# An antibody against a Leptospiraceae STAS domain

Consider an isoleucine on a helix of our target, a STAS domain-containing protein from a Leptospiraceae bacterium. Its greasy side chain lies beside an aspartate, with the starting antibody's third heavy-chain loop gathered around it.

The target sequence: MGEDFKLSIEYEKDGTIPVIYLEGEITSEADEDISSAYSSIPSELKKKVVIEFSKTMYINSAGIATLIGLITKASEAQGKIEFSGLNSHFKKVMDIVGLADFVVIHDSLEQALEN

The starting antibody Fv: VH: QVQLVQSGAEVKKPGSSVKVSCKASGGDVNIRTLGWVRQAPGQGLEWVGSVMLILGSANYARKFQGRVTITADKSSNIAYMELTSLRFEDTAVYYCAREFLTEAGDDVGYWFRYIDVWGQGTTVTVSS VL: QSALTQPPSASGSPGQSVTISCTGTYNDGGDYEFVSWYQQHAGKVPKLMIFEVSGRPSGVPDRFSGSKSGNTASLTVSGLQAEDEADYYCSSYVSSVKVYVFGGGTKLTVL

Computed backbone of the complex, before any changes:
Amino acid sequence: MGEDFKLSIEYEKDGTIPVIYLEGEITSEADEDISSAYSSIPSELKKKVVIEFSKTMYINSAGIATLIGLITKASEAQGKIEFSGLNSHFKKVMDIVGLADFVVIHDSLEQALEN
Amino acid sequence: QVQLVQSGAEVKKPGSSVKVSCKASGGDVNIRTLGWVRQAPGQGLEWVGSVMLILGSANYARKFQGRVTITADKSSNIAYMELTSLRFEDTAVYYCAREFLTEAGDDVGYWFRYIDVWGQGTTVTVSS
Amino acid sequence: QSALTQPPSASGSPGQSVTISCTGTYNDGGDYEFVSWYQQHAGKVPKLMIFEVSGRPSGVPDRFSGSKSGNTASLTVSGLQAEDEADYYCSSYVSSVKVYVFGGGTKLTVL
Repeated sequence: MGEDFKLSIEYEKDGTIPVIYLEGEITSEADEDISSAYSSIPSELKKKVVIEFSKTMYINSAGIATLIGLITKASEAQGKIEFSGLNSHFKKVMDIVGLADFVVIHDSLEQALEN
Repeated sequence: QVQLVQSGAEVKKPGSSVKVSCKASGGDVNIRTLGWVRQAPGQGLEWVGSVMLILGSANYARKFQGRVTITADKSSNIAYMELTSLRFEDTAVYYCAREFLTEAGDDVGYWFRYIDVWGQGTTVTVSS
Repeated sequence: QSALTQPPSASGSPGQSVTISCTGTYNDGGDYEFVSWYQQHAGKVPKLMIFEVSGRPSGVPDRFSGSKSGNTASLTVSGLQAEDEADYYCSSYVSSVKVYVFGGGTKLTVL
């Protein structure tokens, strides 16, 4: 529990693409940190924000609700959320919960940064 | 505990349309997917489609593609099903149903999706 | 198009066990990995009896059980009682095509 969730933001591609890295367990405990990280991004850079899951170990229903909230906030700001780093298990989770229709899911961070 | 309350019975002519509503109340999860399942007299259950209330994402059974529209009003927690070009065979009870989504048991990240709560049903009768 | 096939009827005497099958038909590559079962008495709304192969909701008697082998799920009703006379439907969410499918239903008669 003490090291279950960690978040960092990097501005990739010469500072033009914000990438939010999520490590560990995405539960209700992560909601405020994820929301705050997104809000901290300058509005002109919200046209494309990548969420990176390579070190994500677990997502429960509260974590999914947080991601839905983030997608909704991005839509209201005329921005776009994209995902990278999902393993095959989490890709199936995104299909089951219905999020795969609302975000671009890249096979790698490199691919997410090219587009 | 989630409760689903549907609009009242409808009598419609062939070729017209019907719009049935379903209001969801209760429950603790932010993810709410409401589906529609119909049952013609003497027949089995048939899934029509569903919508995720927050995102408005809808999916439909192939049989109903082009004739059904399922929408959501997230401010009021109401889902709607509109069926157009009504035929006699569309006479049925239309149930609202919650498609429940949960992580499974003690094993990591395993997810289930099934219908756990049903509305009282709305009878739609198509007659000339 | 995917389908779940059930026998149209089943019967048993009080105290006996009855098993109702639900078999997936592969016509588009869909998986029926997790099947749920619903009971519907005449004139009533359906009720969830078994979720996701073998899970039992609170308030459902333990004489109702579910299992799966290959593409066939089974609902077993042991210690059959008159109140078990109803229609039983299996269902599954097919995530690859994002649809629910119901079986055709089985009318269970208690003799």

Every structure and binding outcome here is computed rather than measured. Residues are numbered sequentially along each chain, and those marked heavy or light are the antibody's. Our isoleucine is target Ile96, on a largely helical, hydrophobic surface. We compare each variant with the parent, the best design so far.

## 1. Light Ser95

We begin with asparagine in place of light Ser95, which in CDR-L3 just grazes target Lys92 and Ile96. The modelled interface deteriorates, and we keep the parent. No reliable pose emerges, and serine's faint contacts do little to explain why.

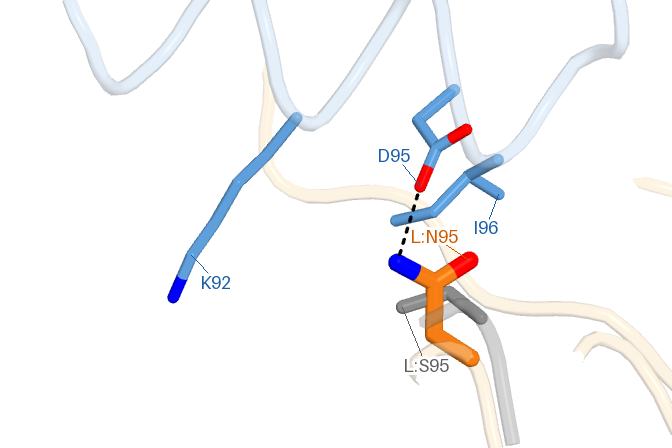
Asparagine (orange) in place of light Ser95 (gray), with target Lys92, Asp95 and Ile96 (blue). Each close-up shows one of several predicted models, with close polar atoms joined by dashes; the text follows the consensus of the predictions, so the two can differ.

## 2. Light Tyr93 and Lys98

Here we have aspartate in place of light Tyr93, which brushes target Asp95 and Ile96, and arginine in place of light Lys98, which forms a salt bridge with target Asp101. The pair scores below the parent and is dropped. The pose is uncertain. An aspartate near target Asp95 could be repelled, but we cannot separate the swaps here.

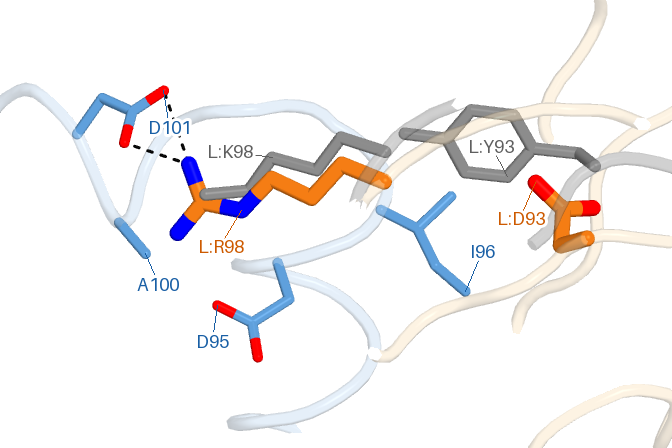
Aspartate at light 93 and arginine at light 98, with target Asp95, Ile96, Ala100 and Asp101.

## 3. Heavy Ile31 and Leu101

Now take leucine in place of heavy Ile31 and valine in place of heavy Leu101. The old CDR-H1 isoleucine rests on target Ile64 and Ala65, the old CDR-H3 leucine on target Ile96 and Val97. The modelled interface improves greatly, and both swaps enter the parent.

Curiously, each position touches less: heavy Leu31 skims target Ile64 and Ile68, and heavy Val101 keeps only Val97. But hydrogen bonds appear from heavy Asn59 to target Asp101 and from heavy Glu103 to target Tyr58. Perhaps the antibody settles differently; neither swap can take the credit alone.

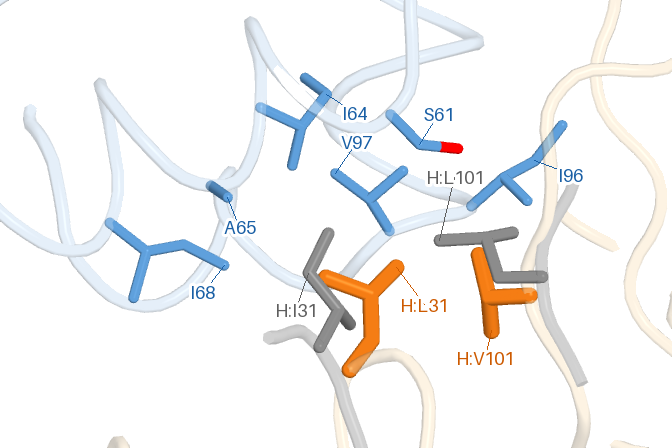
Leucine at heavy 31 and valine at heavy 101, with target Ile64, Ala65, Ile68, Ile96 and Val97.

## 4. Light Ser95

Next comes leucine in place of light Ser95, now lightly touching target Lys92, Asp95 and Ile96. The swap is predicted to be neutral, so serine stays. Leucine nestles against those same residues, but the bond from heavy Asn59 to target Asp101 disappears. Gain and loss may cancel.

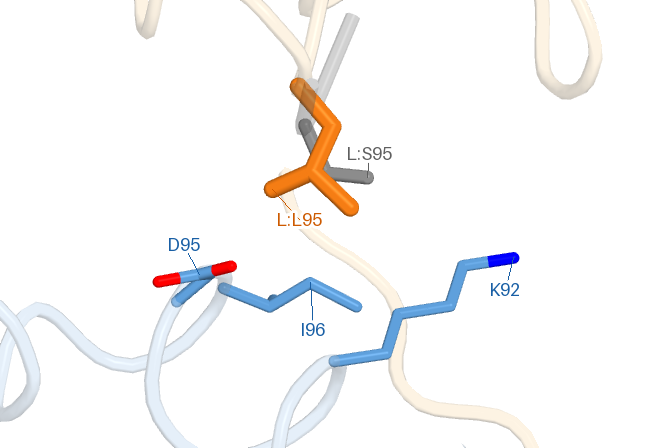
Leucine at light 95, with target Lys92, Asp95 and Ile96.

## 5. Heavy Arg113

What about glutamate in place of heavy Arg113? This CDR-H3 arginine lies against target Ile96 and hydrogen-bonds to its backbone. The variant is far inferior by the score and yields no dependable pose. Glutamate cannot donate to a backbone carbonyl, which plausibly matters, and it brings negative charge toward an acidic neighborhood.

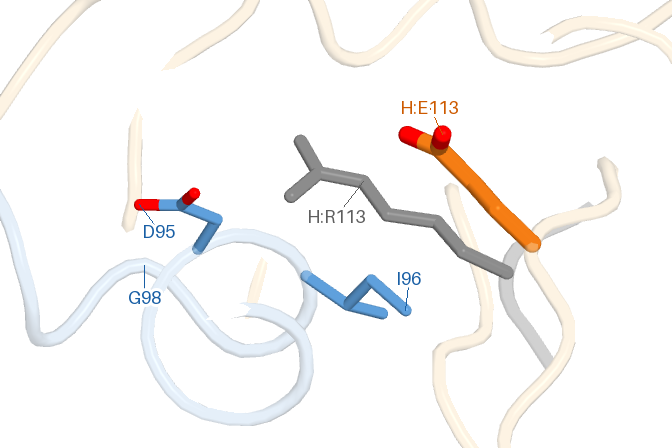
Glutamate at heavy 113, laid onto the parent's pose, with target Asp95, Ile96 and Gly98.

## 6. Heavy Glu103

We turn to tryptophan in place of heavy Glu103, which sits against target loop residues Tyr58 and Asn60 and hydrogen-bonds to the tyrosine. This is predicted to destabilize the complex severely. With no trustworthy pose, we can only infer that the bulky ring fits poorly and forfeits glutamate's hydrogen bond.

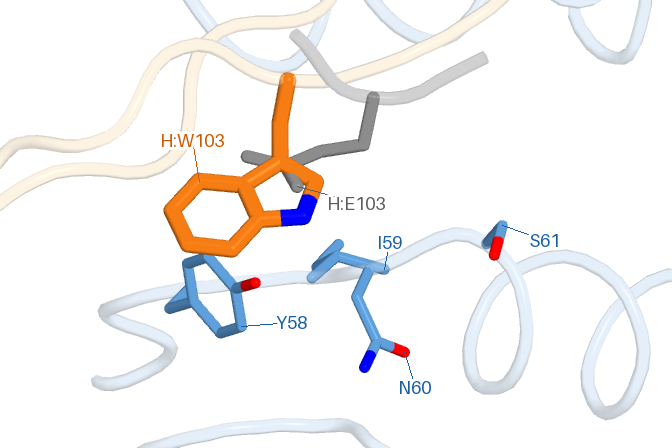
Tryptophan at heavy 103, with target Tyr58, Ile59, Asn60 and Ser61.

## 7. Heavy Arg113

Now try tyrosine in place of heavy Arg113, the side chain holding target Ile96 by packing and a backbone bond. The variant scores far below the parent, its placement unresolved. Tyrosine is uncharged, so repulsion cannot explain both swaps here. Arginine's flexible reach and positively charged donor group probably matter together.

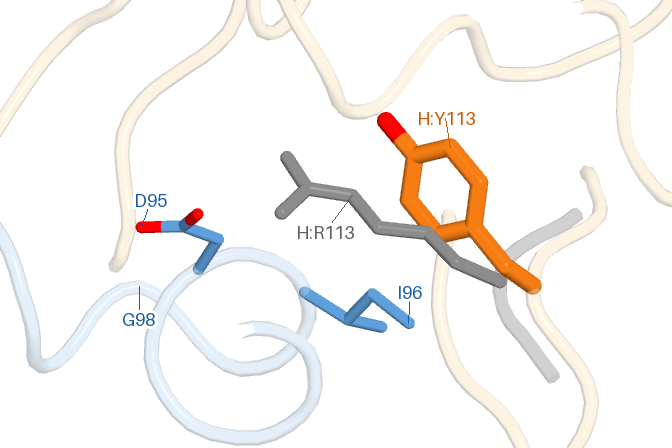
Tyrosine at heavy 113, laid onto the parent's pose, with target Asp95, Ile96 and Gly98.

## 8. Light Tyr93

This variant has asparagine in place of light Tyr93, whose contact with target Asp95 and Ile96 is only glancing. The modelled interface deteriorates sharply, leaving no convincing pose. Such light contact hardly explains that; the ring may help support the surrounding loops.

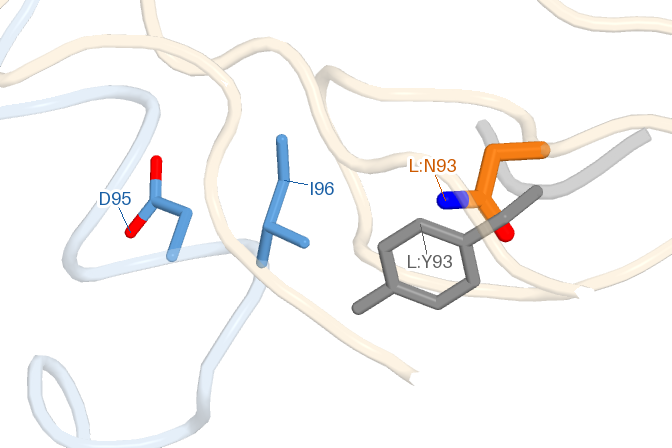
Asparagine at light 93, laid onto the parent's pose, with target Asp95 and Ile96.

## 9. Heavy Gly105

Consider leucine in place of heavy Gly105, a CDR-H3 residue with no lasting target contact. The variant scores level with the parent, and glycine stays. Leucine finds no steady partner either, which may be why little changes, although heavy Val108 now leans on target Tyr58.

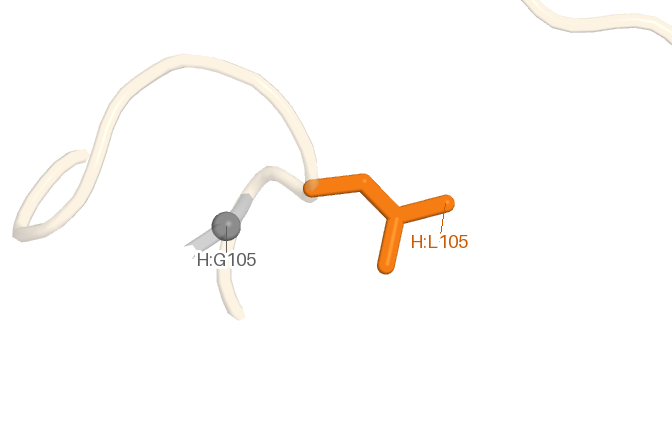
Leucine at heavy 105, with no target residue near enough to draw.

## 10. Light Tyr93

Next is glutamine in place of light Tyr93, at the fringe of target Asp95 and Ile96. The swap is predicted to be strongly deleterious, and the pose is again unsettled. Every variant lacking this tyrosine has scored lower, suggesting that smaller polar side chains cannot stand in for its ring.

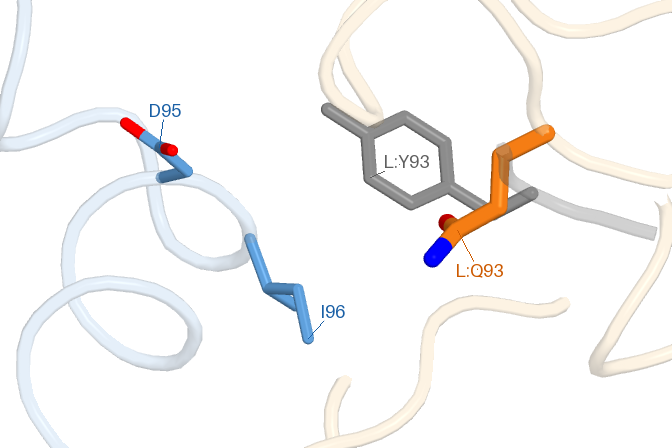
Glutamine at light 93, with target Asp95 and Ile96.

## 11. Heavy Val108

Here is proline in place of heavy Val108, which makes no consistent target contact in the parent. The swap is predicted to stabilize the complex, and we carry it forward. Proline packs against target Tyr58. Its ring suits an aromatic partner, and its restricted backbone may steady CDR-H3.

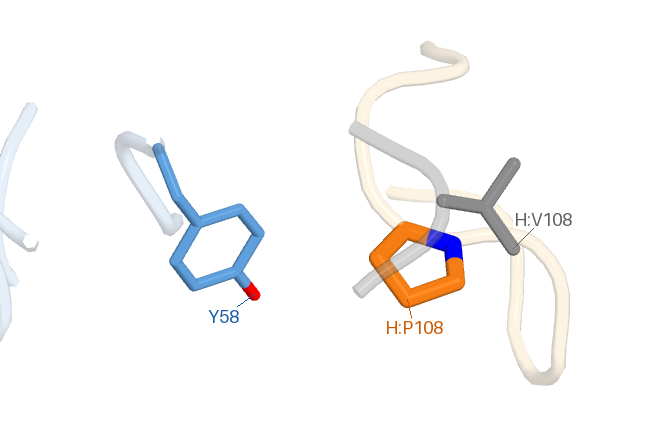
Proline at heavy 108, with target Tyr58.

## 12. Light Lys98

Now we take arginine in place of light Lys98 on its own. In this parent, the lysine touches and forms salt bridges with target Asp95 and Asp101. The variant is superior by the score and becomes the parent.

Arginine keeps those bridges and also reaches target Ala100. Its broad guanidinium group likely spans the aspartates better. That casts suspicion on the aspartate swap in variant 2, though the parent differed then.

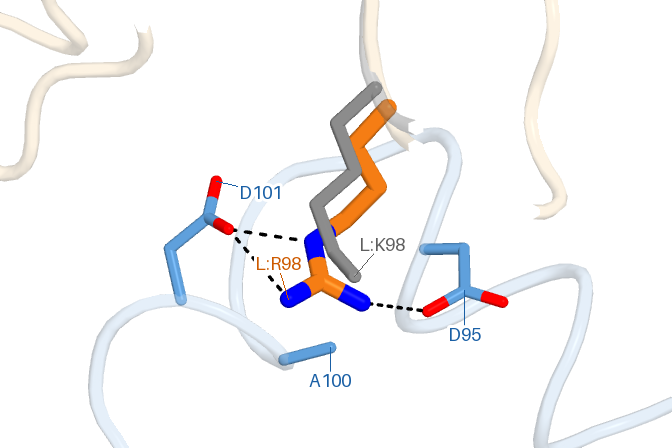
Arginine at light 98, with target Asp95, Ala100 and Asp101.

## 13. Heavy Trp111

What of serine in place of heavy Trp111? This CDR-H3 tryptophan covers target Asn60, Ser61, Ile64, Val93, Ile96 and Val97. The variant scores far below the parent, and no credible pose remains. Little serine presumably leaves that mostly hydrophobic patch unfilled.

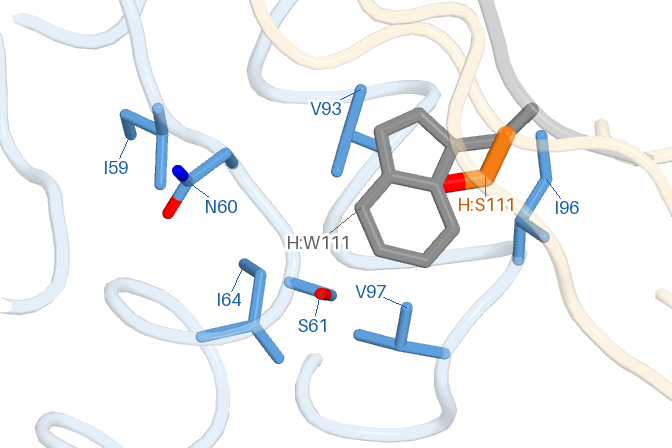
Serine at heavy 111, with target Asn60, Ser61, Ile64, Val93, Ile96 and Val97.

## 14. Heavy Asn59

We come to aspartate in place of heavy Asn59, the CDR-H2 residue that hydrogen-bonds to target Asp101. The predicted effect is severely deleterious, so asparagine stays. Negative charge now sits beside target Asp101, and light Arg98 loses touch with target Ala100. The shapes are nearly identical, so the likely cause is trading a donor for repulsion.

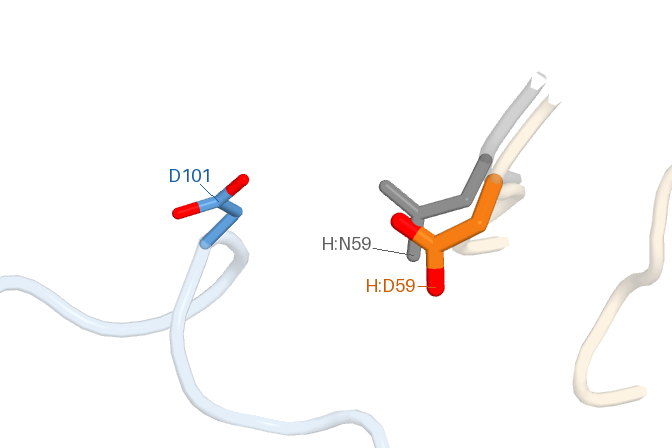
Aspartate at heavy 59, with target Asp101.

## What this target wants

The best design is variant 12, carrying heavy Leu31, Val101 and Pro108 and light Arg98. It scores far above the start, with a confidently modelled interface.

Its sequence: VH: QVQLVQSGAEVKKPGSSVKVSCKASGGDVNLRTLGWVRQAPGQGLEWVGSVMLILGSANYARKFQGRVTITADKSSNIAYMELTSLRFEDTAVYYCAREFVTEAGDDPGYWFRYIDVWGQGTTVTVSS VL: QSALTQPPSASGSPGQSVTISCTGTYNDGGDYEFVSWYQQHAGKVPKLMIFEVSGRPSGVPDRFSGSKSGNTASLTVSGLQAEDEADYYCSSYVSSVRVYVFGGGTKLTVL

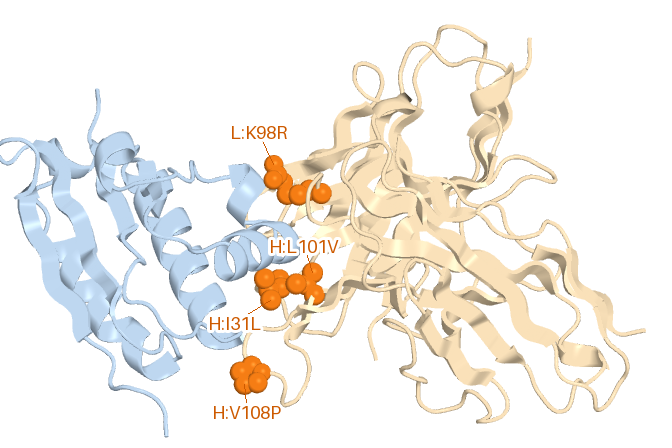
The final complex, with the target pale blue, the antibody pale orange and the side chains changed from the start as orange spheres.

The predictions favor a hydrophobic center: a large aromatic at heavy 111 over target Ile64, Val93, Ile96 and Val97, with heavy Val101 alongside. They favor arginine at heavy 113 and tyrosine at light 93, both ending up against target Ile96 and bonded to the target's backbone.

Around target Asp95 and Asp101, they favor donors and positive charge, namely light Arg98 and heavy Asn59. At target Tyr58, they favor heavy Pro108 for packing and heavy Glu103 for hydrogen bonding.

Other contacts are present but never varied: heavy Met52 and Ile54 on target Ile68, heavy Leu55 on target Phe102, the heavy Gly109 backbone bonded to target His89, and light Glu33 paired with target Lys92.

The predictions disfavor acids near the target's aspartates, smaller polar replacements for heavy Trp111 or light Tyr93, and aromatic bulk at heavy 103 or 113. Extra contact alone, as with leucine at light 95, need not bring a predicted gain.